Scientist: The target is a beta-propeller repeat protein from Leptospira, possibly just one domain of it: MAGQITQANGIASDSSGNIYLTGRASGNLDGQVLTGTQDLFVTKYDSGGNKQWTRLLGAAGISTTAYGVTSDGSGNLYTVGTTAGSLDGQTLTGTQDLFVVKYR

The starting minibinder is: DEEKIRKLMNLLLKFAKKYSEENGDPEYLILANFKDDDGEKVLEITVFDENGVPELTIIVKEDKLDEFEKMIDEEPLTSQ

Folding the sequences together gives this model.
């Protein structure tokens, strides 16, 4: 059976020692429900290695992948990647769409 | 081309950080894609607020992307 995947593509830390992983998931992850064919994920761990939260973002019938994550010194978290179409209800006309999702 | 995509992602991150600085660190989504504009290939960058309302749209000719990146460093986004 074609298996569900979780692929980590990027990692970052902040000044408090939190660790952020990002990538793509083809199934539900940490209680978050998959929306698209593949959703981007972001997972936060604290400095002790304890998982704090996971978020998915995608769109029905669409493959979305985060390739990078970065944090700034102000507590902002940015993910960057590509999507094969609509994301968060927005539709683009290009063949390959780039995104940045900024979290507080 | 992997290198081109990586450069574009870095450009968008630079743009996003500048936008955050100018607008009080809001939550948002940025989408960017290439389009034909009257026979020219352009990158269209749109910032959507947390309600999905477009707040800013910038159109950059593909051959001016390096120049645009320098302008992000030097000027407010609202002057572009």
């Amino acid at each position: 059976m074609a298996g569900q995947i979780t692929q980590a593509n990027g990692i970052a830390s902040d000044s408090s020692g939190n660790i952020y992983l990002t990538g793509r998931a083809s199934g539900n992850l940490d209680g978050q429900v998959l929306t698209g064919t593949q959703d981007l994920f972001v997972t936060k761990y604290d400095s002790g290695g304890n998982k704090q939260w996971t978020r998915l973002l995608g769109a029905a019938g669409i493959s979305t992948t985060a390739y990078g994550v970065t944090s700034d010194g102000s507590g902002n978290l940015y993910t960057v990647g590509t999507t094969a179409g609509s994301l968060d209800g927005q539709t683009l006309t290009g063949t390959q769409d780039l995104f940045v999702v900024k979290y507080r | 081309d992997e290198e081109k995509i990586r450069k574009l992602m870095n450009l968008l991150l630079k743009f996003a950080k500048k936008y955050s600085e100018e607008n009080g660190d809001p939550e948002y989504l940025i989408l960017a894609n290439f389009k034909d504009d009257d026979g020219e290939k352009v990158l269209e960058i749109t910032v959507f607020d947390e309600n999905g309302v477009p707040e800013l749209t910038i159109i950059v000719k593909e051959d001016k992307l390096d120049e645009f990146e320098k302008m992000i460093d030097e000027e407010p986004l609202t002057s572009q």

Colleague: All structures and binding changes here are computed rather than measured, and reflect how a prediction model rates each variant's interface.

Scientist: Would you expect Tyr28Glu with Asn33Leu, in the binder's first strand, to destabilise the complex?

Colleague: Yes, it is likely destabilised severely. Tyr28 pairs its backbone with target Lys102 and lies against it, while Asn33 meets target Leu92, Gly94 and Asp97. The variant can't be placed reliably, so neither change can be singled out. The starting design remains the current lead.

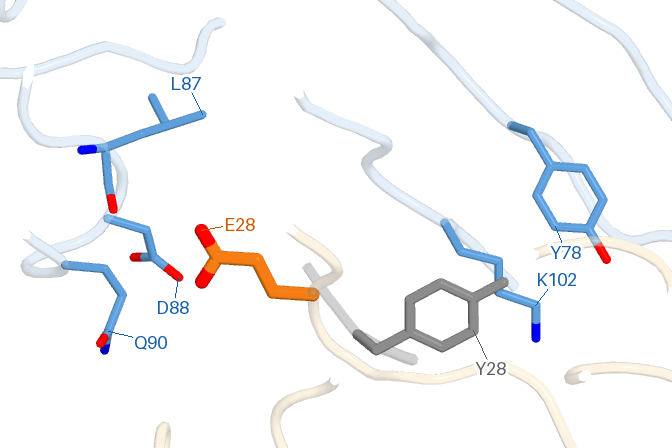
Tyr28Glu, overlaid on the earlier pose near target Tyr78 and Lys102, with the old side chain gray, the new one orange and target residues blue. These views use one predicted model apiece and draw its polar contacts as dashes; some don't hold up in repeat predictions, and the text doesn't count them.

Scientist: What's your best estimate for Met9Ile with Phe48Glu: stronger, weaker or preserved binding?

Colleague: Much weaker, by this estimate. Met9, in the first helix, rests on target Tyr67, Val80 and Gly81; Phe48, in the second strand, rests on target Gln90. No dependable pose emerges. Branched isoleucine may lack methionine's reach, or glutamate may substitute poorly for a ring.

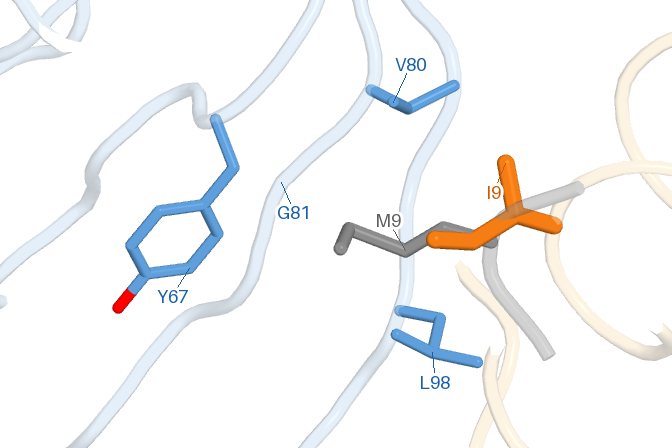
Met9Ile beside target Tyr67, Val80, Gly81 and Leu98.

Scientist: Ala16Val with Gly52Arg: keep or toss, binding-wise?

Colleague: Toss; predicted binding worsens sharply. Helix residue 16 still touches target Tyr78 and Val100, and loop Arg52 even adds a salt bridge to target Asp88. But binder Ser20 loses its hydrogen bond to Tyr78. Perhaps valine crowds the helix, or the loop needs glycine's flexibility.

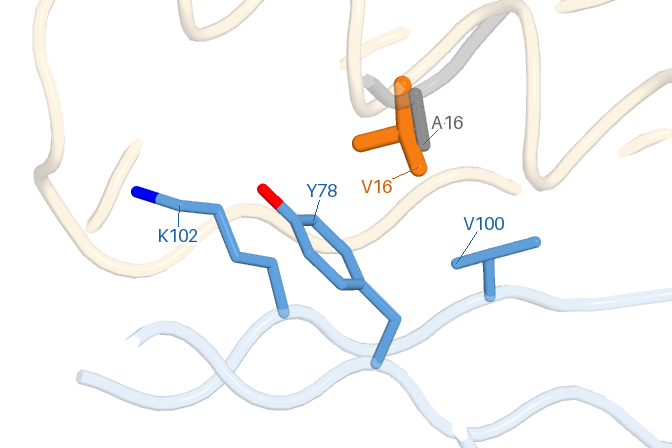
Ala16Val beside target Tyr78, Val100 and Lys102.

Scientist: Is Leu12Arg with Phe34Leu a gain-of-affinity pair?

Colleague: No, predicted affinity drops steeply, and the binder's position becomes uncertain. Helix residue Leu12 covers target Leu98, whereas Phe34, in the first strand, only grazes target Gly94. I suspect the charge placed against a hydrophobic surface, though the changes aren't separated.

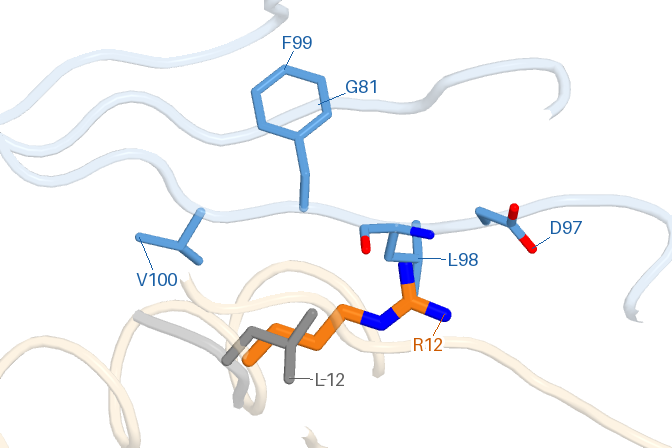
Leu12Arg, overlaid on the earlier pose near target Leu98, Phe99 and Val100.

Scientist: Would Leu12Met with Ile30Val destabilise the complex?

Colleague: Yes, it is likely destabilised. Met12 still meets target Leu98, and Val30, in the first strand, keeps both backbone pairing and side-chain contact with target Val100. However, binder Leu29 loses target Leu87, and binder Leu31 and Phe48 lose target Gln90. These conservative changes may shift how the strands sit.

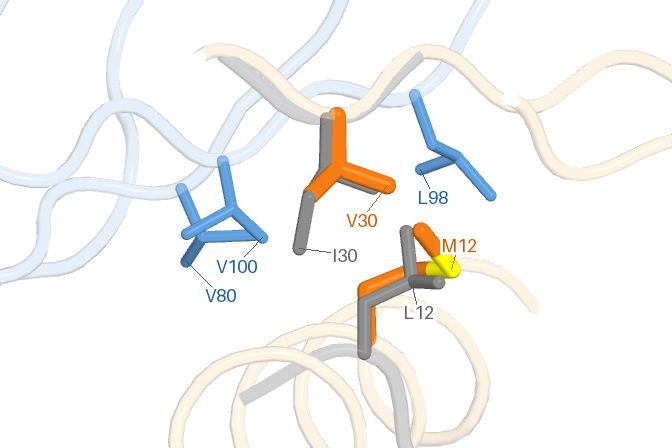
Ile30Val and Leu12Met beside target Val80, Leu98 and Val100.

Scientist: Does Glu27Asp with Tyr28Phe strengthen, weaken or preserve binding?

Colleague: It strengthens it, by this estimate. At the start of the first strand, Glu27 merely leans on target Arg104, whereas the shorter Asp27 forms a salt bridge with it. Phe28 loses the backbone pairing with target Lys102 but keeps touching it and adds target Tyr78. In the helix, Met9 gains target Leu98 and Lys17 hydrogen-bonds to target Thr70. Either change could be responsible, and both go into the current lead.

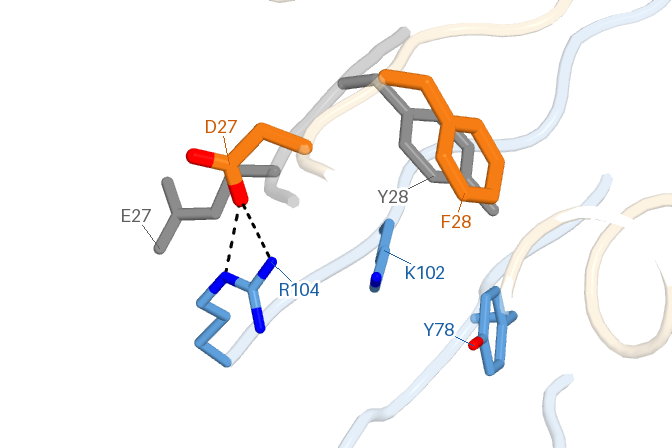
Tyr28Phe and Glu27Asp beside target Tyr78, Lys102 and Arg104.

Scientist: Keep or toss Met9Trp with Ile30Arg?

Colleague: Toss; binding is predicted to be far worse, with no trustworthy pose. Met9 fits against target Tyr67, Val80, Gly81 and Leu98, and Ile30 against target Val100. Tryptophan may be too bulky for the former patch, and arginine brings charge to the latter.

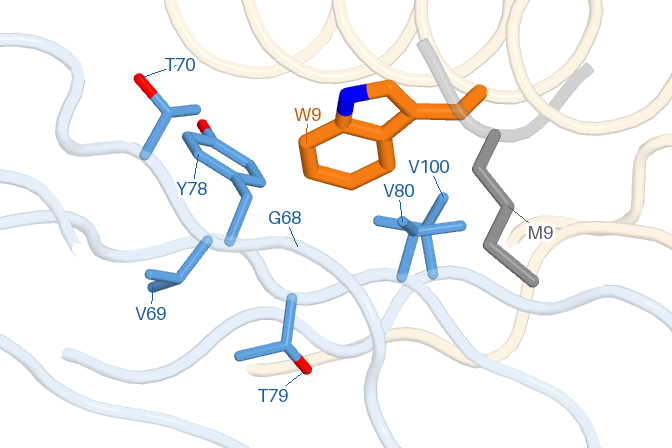
Met9Trp beside target Thr70, Tyr78, Val80 and Val100.

Scientist: Does Met9Phe with Ser20Glu gain affinity?

Colleague: No, predicted affinity is essentially unchanged, so the current lead stands. Phe9 keeps target Val80, Gly81 and Leu98 but misses Tyr67. Further along the helix, Glu20 trades serine's hydrogen bonds with target Tyr78 and Lys102 for a salt bridge to Arg104. Both changes seem tolerated, though a gain could be masking a loss.

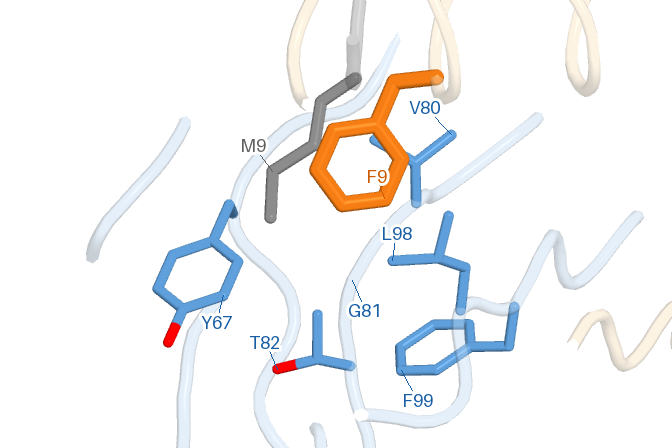
Met9Phe beside target Tyr67, Val80, Gly81 and Leu98.

Scientist: Would you expect Ile30Val with Ala32Met to destabilise the complex?

Colleague: Yes, the prediction is a less stable complex. Both strand positions keep their backbone pairing, with target Val100 and Leu98 respectively, and Met32 adds side-chain contact with Leu98. Yet binder Leu13 loses target Val80 and binder Lys17 loses target Thr70, so the altered packing may displace the helix.

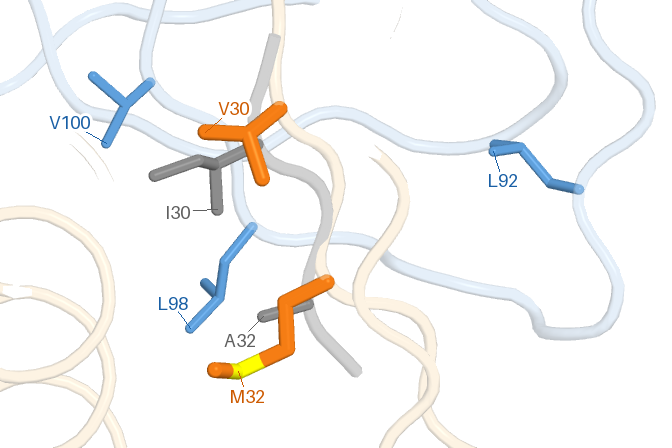
Ile30Val and Ala32Met beside target Leu92, Leu98 and Val100.

Scientist: Could you estimate what Phe28Trp with Lys35Ala does to binding?

Colleague: It weakens it greatly, by this estimate. Trp28 retains target Tyr78 and Lys102 and reaches Val100, while Ala35, further along the strand, gives up lysine's faint touch on target Thr93. Binder Met9 loses target Leu98. The larger ring might nudge the helix, but the contacts don't explain so large a drop.

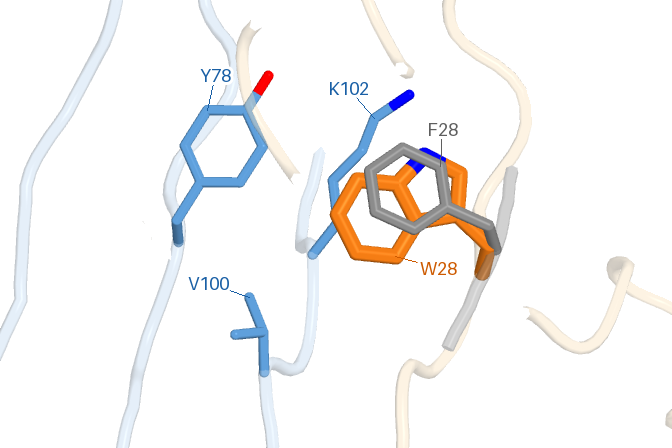
Phe28Trp beside target Tyr78, Val100 and Lys102.

Scientist: Leu8Phe with Leu12Trp: keep or toss?

Colleague: Toss; modelled binding falls a long way. Both helix positions still touch target Leu98, and Trp12 extends to target Val100, but binder Met9 comes away from target Gly81 and Leu98. The rings plausibly prop up the helix where leucines let it lie close.

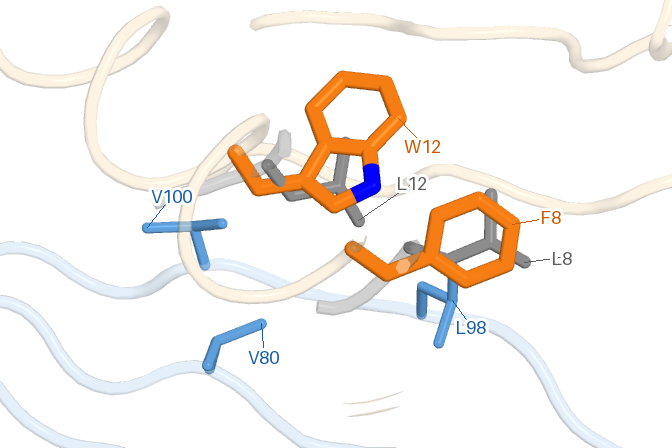
Leu12Trp and Leu8Phe beside target Val80, Leu98 and Val100.

Scientist: Is Lys17Ser with Asp27Asn a gain in affinity?

Colleague: No, it reduces predicted affinity. Lys17 hydrogen-bonds to target Thr70 and the Ser71 backbone and lies along Asp72 and Tyr78; serine only brushes Tyr78. Neutral Asn27 exchanges the salt bridge with target Arg104 for a hydrogen bond to its backbone and contact with Tyr103. Either loss could matter.

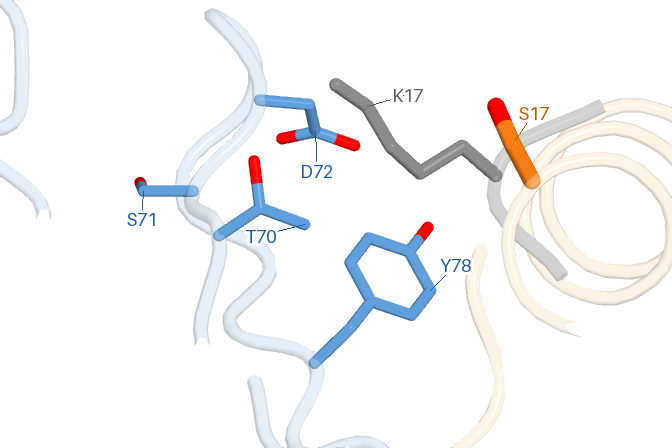
Lys17Ser beside target Thr70, Ser71, Asp72 and Tyr78.

Scientist: Would Ile5Ala with Lys17Glu destabilise the complex?

Colleague: No, stability likely stays about the same, and neither is adopted. Helix position 5 has no lasting target contact either way, and Glu17 keeps only target Tyr78. Lysine's hydrogen bonds therefore look dispensable, which casts suspicion on Asp27Asn in the previous variant.

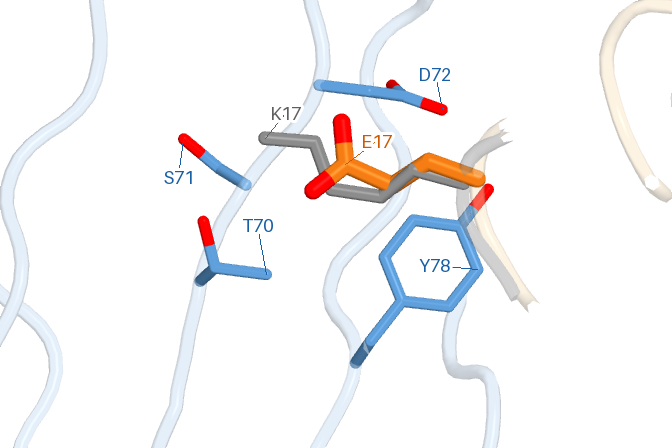
Lys17Glu beside target Thr70, Ser71, Asp72 and Tyr78.

Scientist: What's your estimate for Ala16Phe with Asp27Asn?

Colleague: Predicted binding is much weaker. Phe16 adds target Lys102 to alanine's Tyr78 and Val100, but binder Leu13 and Lys17 lose target Thr70. Asn27 lacks the salt bridge and only skims target Lys102 and Arg104. As with valine, position 16 may have little spare room, although neither enlargement appears alone.

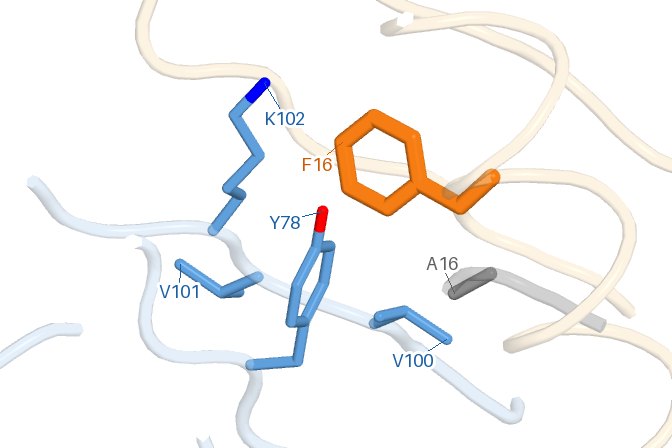
Ala16Phe beside target Tyr78, Val100 and Lys102.

Scientist: Keep or toss Ile30Val with Phe48Met?

Colleague: Toss; binding is expected to worsen markedly. Val30 holds the backbone pairing with target Val100 but loses the side-chain contact, and Met48 meets target Asp88 instead of Gln90. Binder Leu13 also leaves target Thr70 and Tyr78. Isoleucine's extra carbon may be filling useful space.

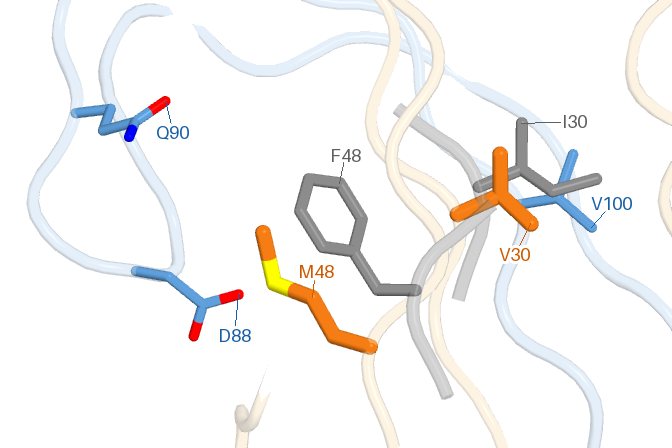
Ile30Val and Phe48Met beside target Asp88, Gln90 and Val100.

Scientist: Does Leu31Met with Phe48Leu raise affinity?

Colleague: No, computed affinity is about level, so the current lead stays. In the first strand, Met31 touches target Asp97 in place of leucine's Gln90 and Phe99. Leu48 leaves Gln90 and hardly reaches target Asp88. Those Gln90 contacts appear expendable, pointing toward Ile30Val in the previous variant.

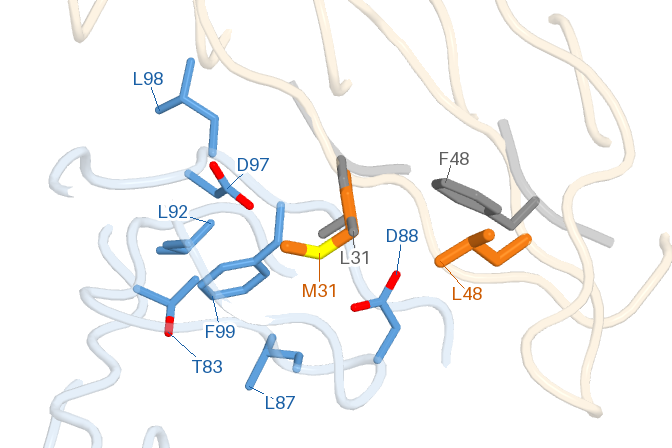
Leu31Met and Phe48Leu beside target Asp88, Asp97 and Phe99.

Scientist: Would you expect Asp25Ser with Asp27Trp to destabilise the complex?

Colleague: No, it is likely stabilised. Loop residue Asp25 forms salt bridges with target Lys102 and Arg104 but sits near the like-charged target Asp72. Ser25 gives up both the attraction and the repulsion, and hydrogen-bonds to Lys102 through its backbone. Trp27 trades its salt bridge for contact with target Val101 and Tyr103. Charge relief and hydrophobic burial could both contribute, and both changes join the current lead.

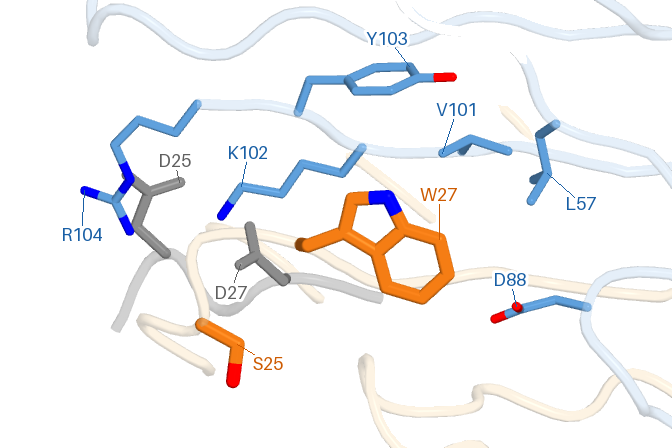
Asp25Ser and Asp27Trp near target Val101, Lys102, Tyr103 and Arg104, with the old binder overlaid on the new pose.

Scientist: Does Trp27Asp with Val60Pro strengthen, weaken or preserve binding?

Colleague: It weakens it, by this estimate. Asp27 makes a salt bridge to target Lys102 but gives up Val101 and Tyr103. That fits a useful role for tryptophan. However, although position 60 has no persistent target contact before or after, proline could disturb the binder's third strand.

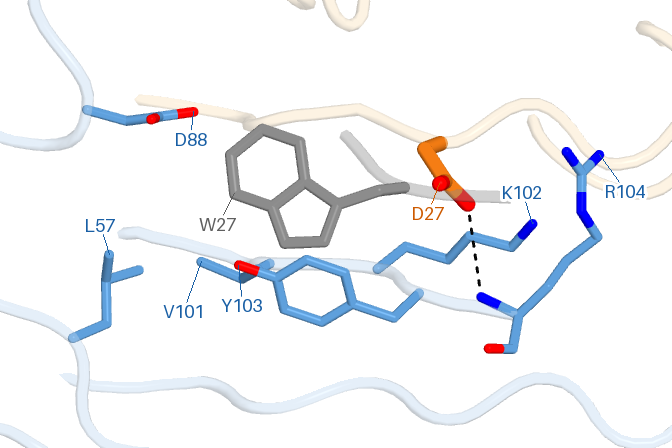
Trp27Asp beside target Val101, Lys102, Tyr103 and Arg104.

Scientist: Phe28Leu with Ile30Val: keep or toss?

Colleague: Toss; predicted binding is far poorer. Leu28 keeps phenylalanine's backbone pairing and contact with target Lys102, but Val30's side chain no longer reaches target Val100, and binder Ala16 loses target Tyr78. Shrinking both residues may leave the strand underpacked.

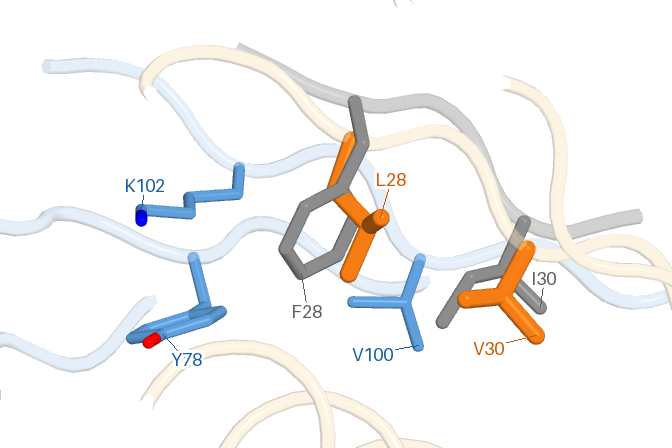
Phe28Leu and Ile30Val beside target Tyr78, Val100 and Lys102.

Scientist: Which design comes out best overall?

Colleague: The current lead, carrying Asp25Ser, Glu27Trp and Tyr28Phe relative to the start. It is predicted to bind far better, with a confidently modelled interface: DEEKIRKLMNLLLKFAKKYSEENGSPWFLILANFKDDDGEKVLEITVFDENGVPELTIIVKEDKLDEFEKMIDEEPLTSQ

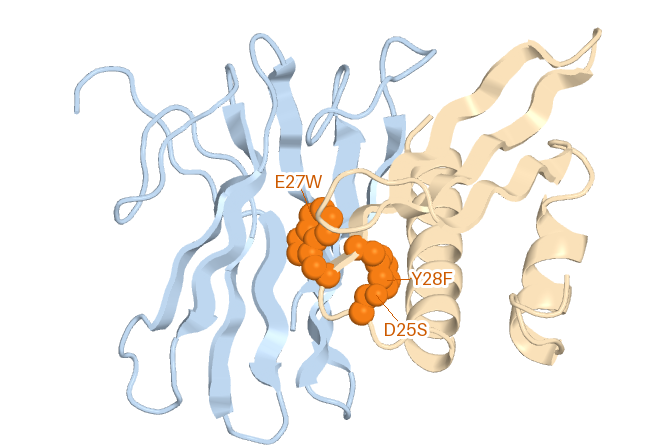
The final complex, with the target pale blue, the binder pale orange and side chains that differ from the start as orange spheres.

Scientist: So what does this target want from a binder?

Colleague: The predictions favor a strand whose backbone at positions 28, 30 and 32 pairs with target Lys102, Val100 and Leu98. They favor tryptophan at 27 against target Val101 and Tyr103, phenylalanine at 28, and neutral serine at 25. Position 30 seems to want isoleucine, since every variant with valine fares worse.

Alongside, they favor a close-fitting hydrophobic helix face over target Tyr78, Val80, Leu98 and Val100: leucines at 8, 12 and 13, methionine or phenylalanine at 9, and small alanine at 16. Positions 17, 20, 31 and 48 tolerate some substitutions.

They argue against charge at 12 or 30 and extra bulk at 8, 12, 16 or 28, even when it adds contacts. Because every variant pairs its changes, these single-position preferences remain inferences.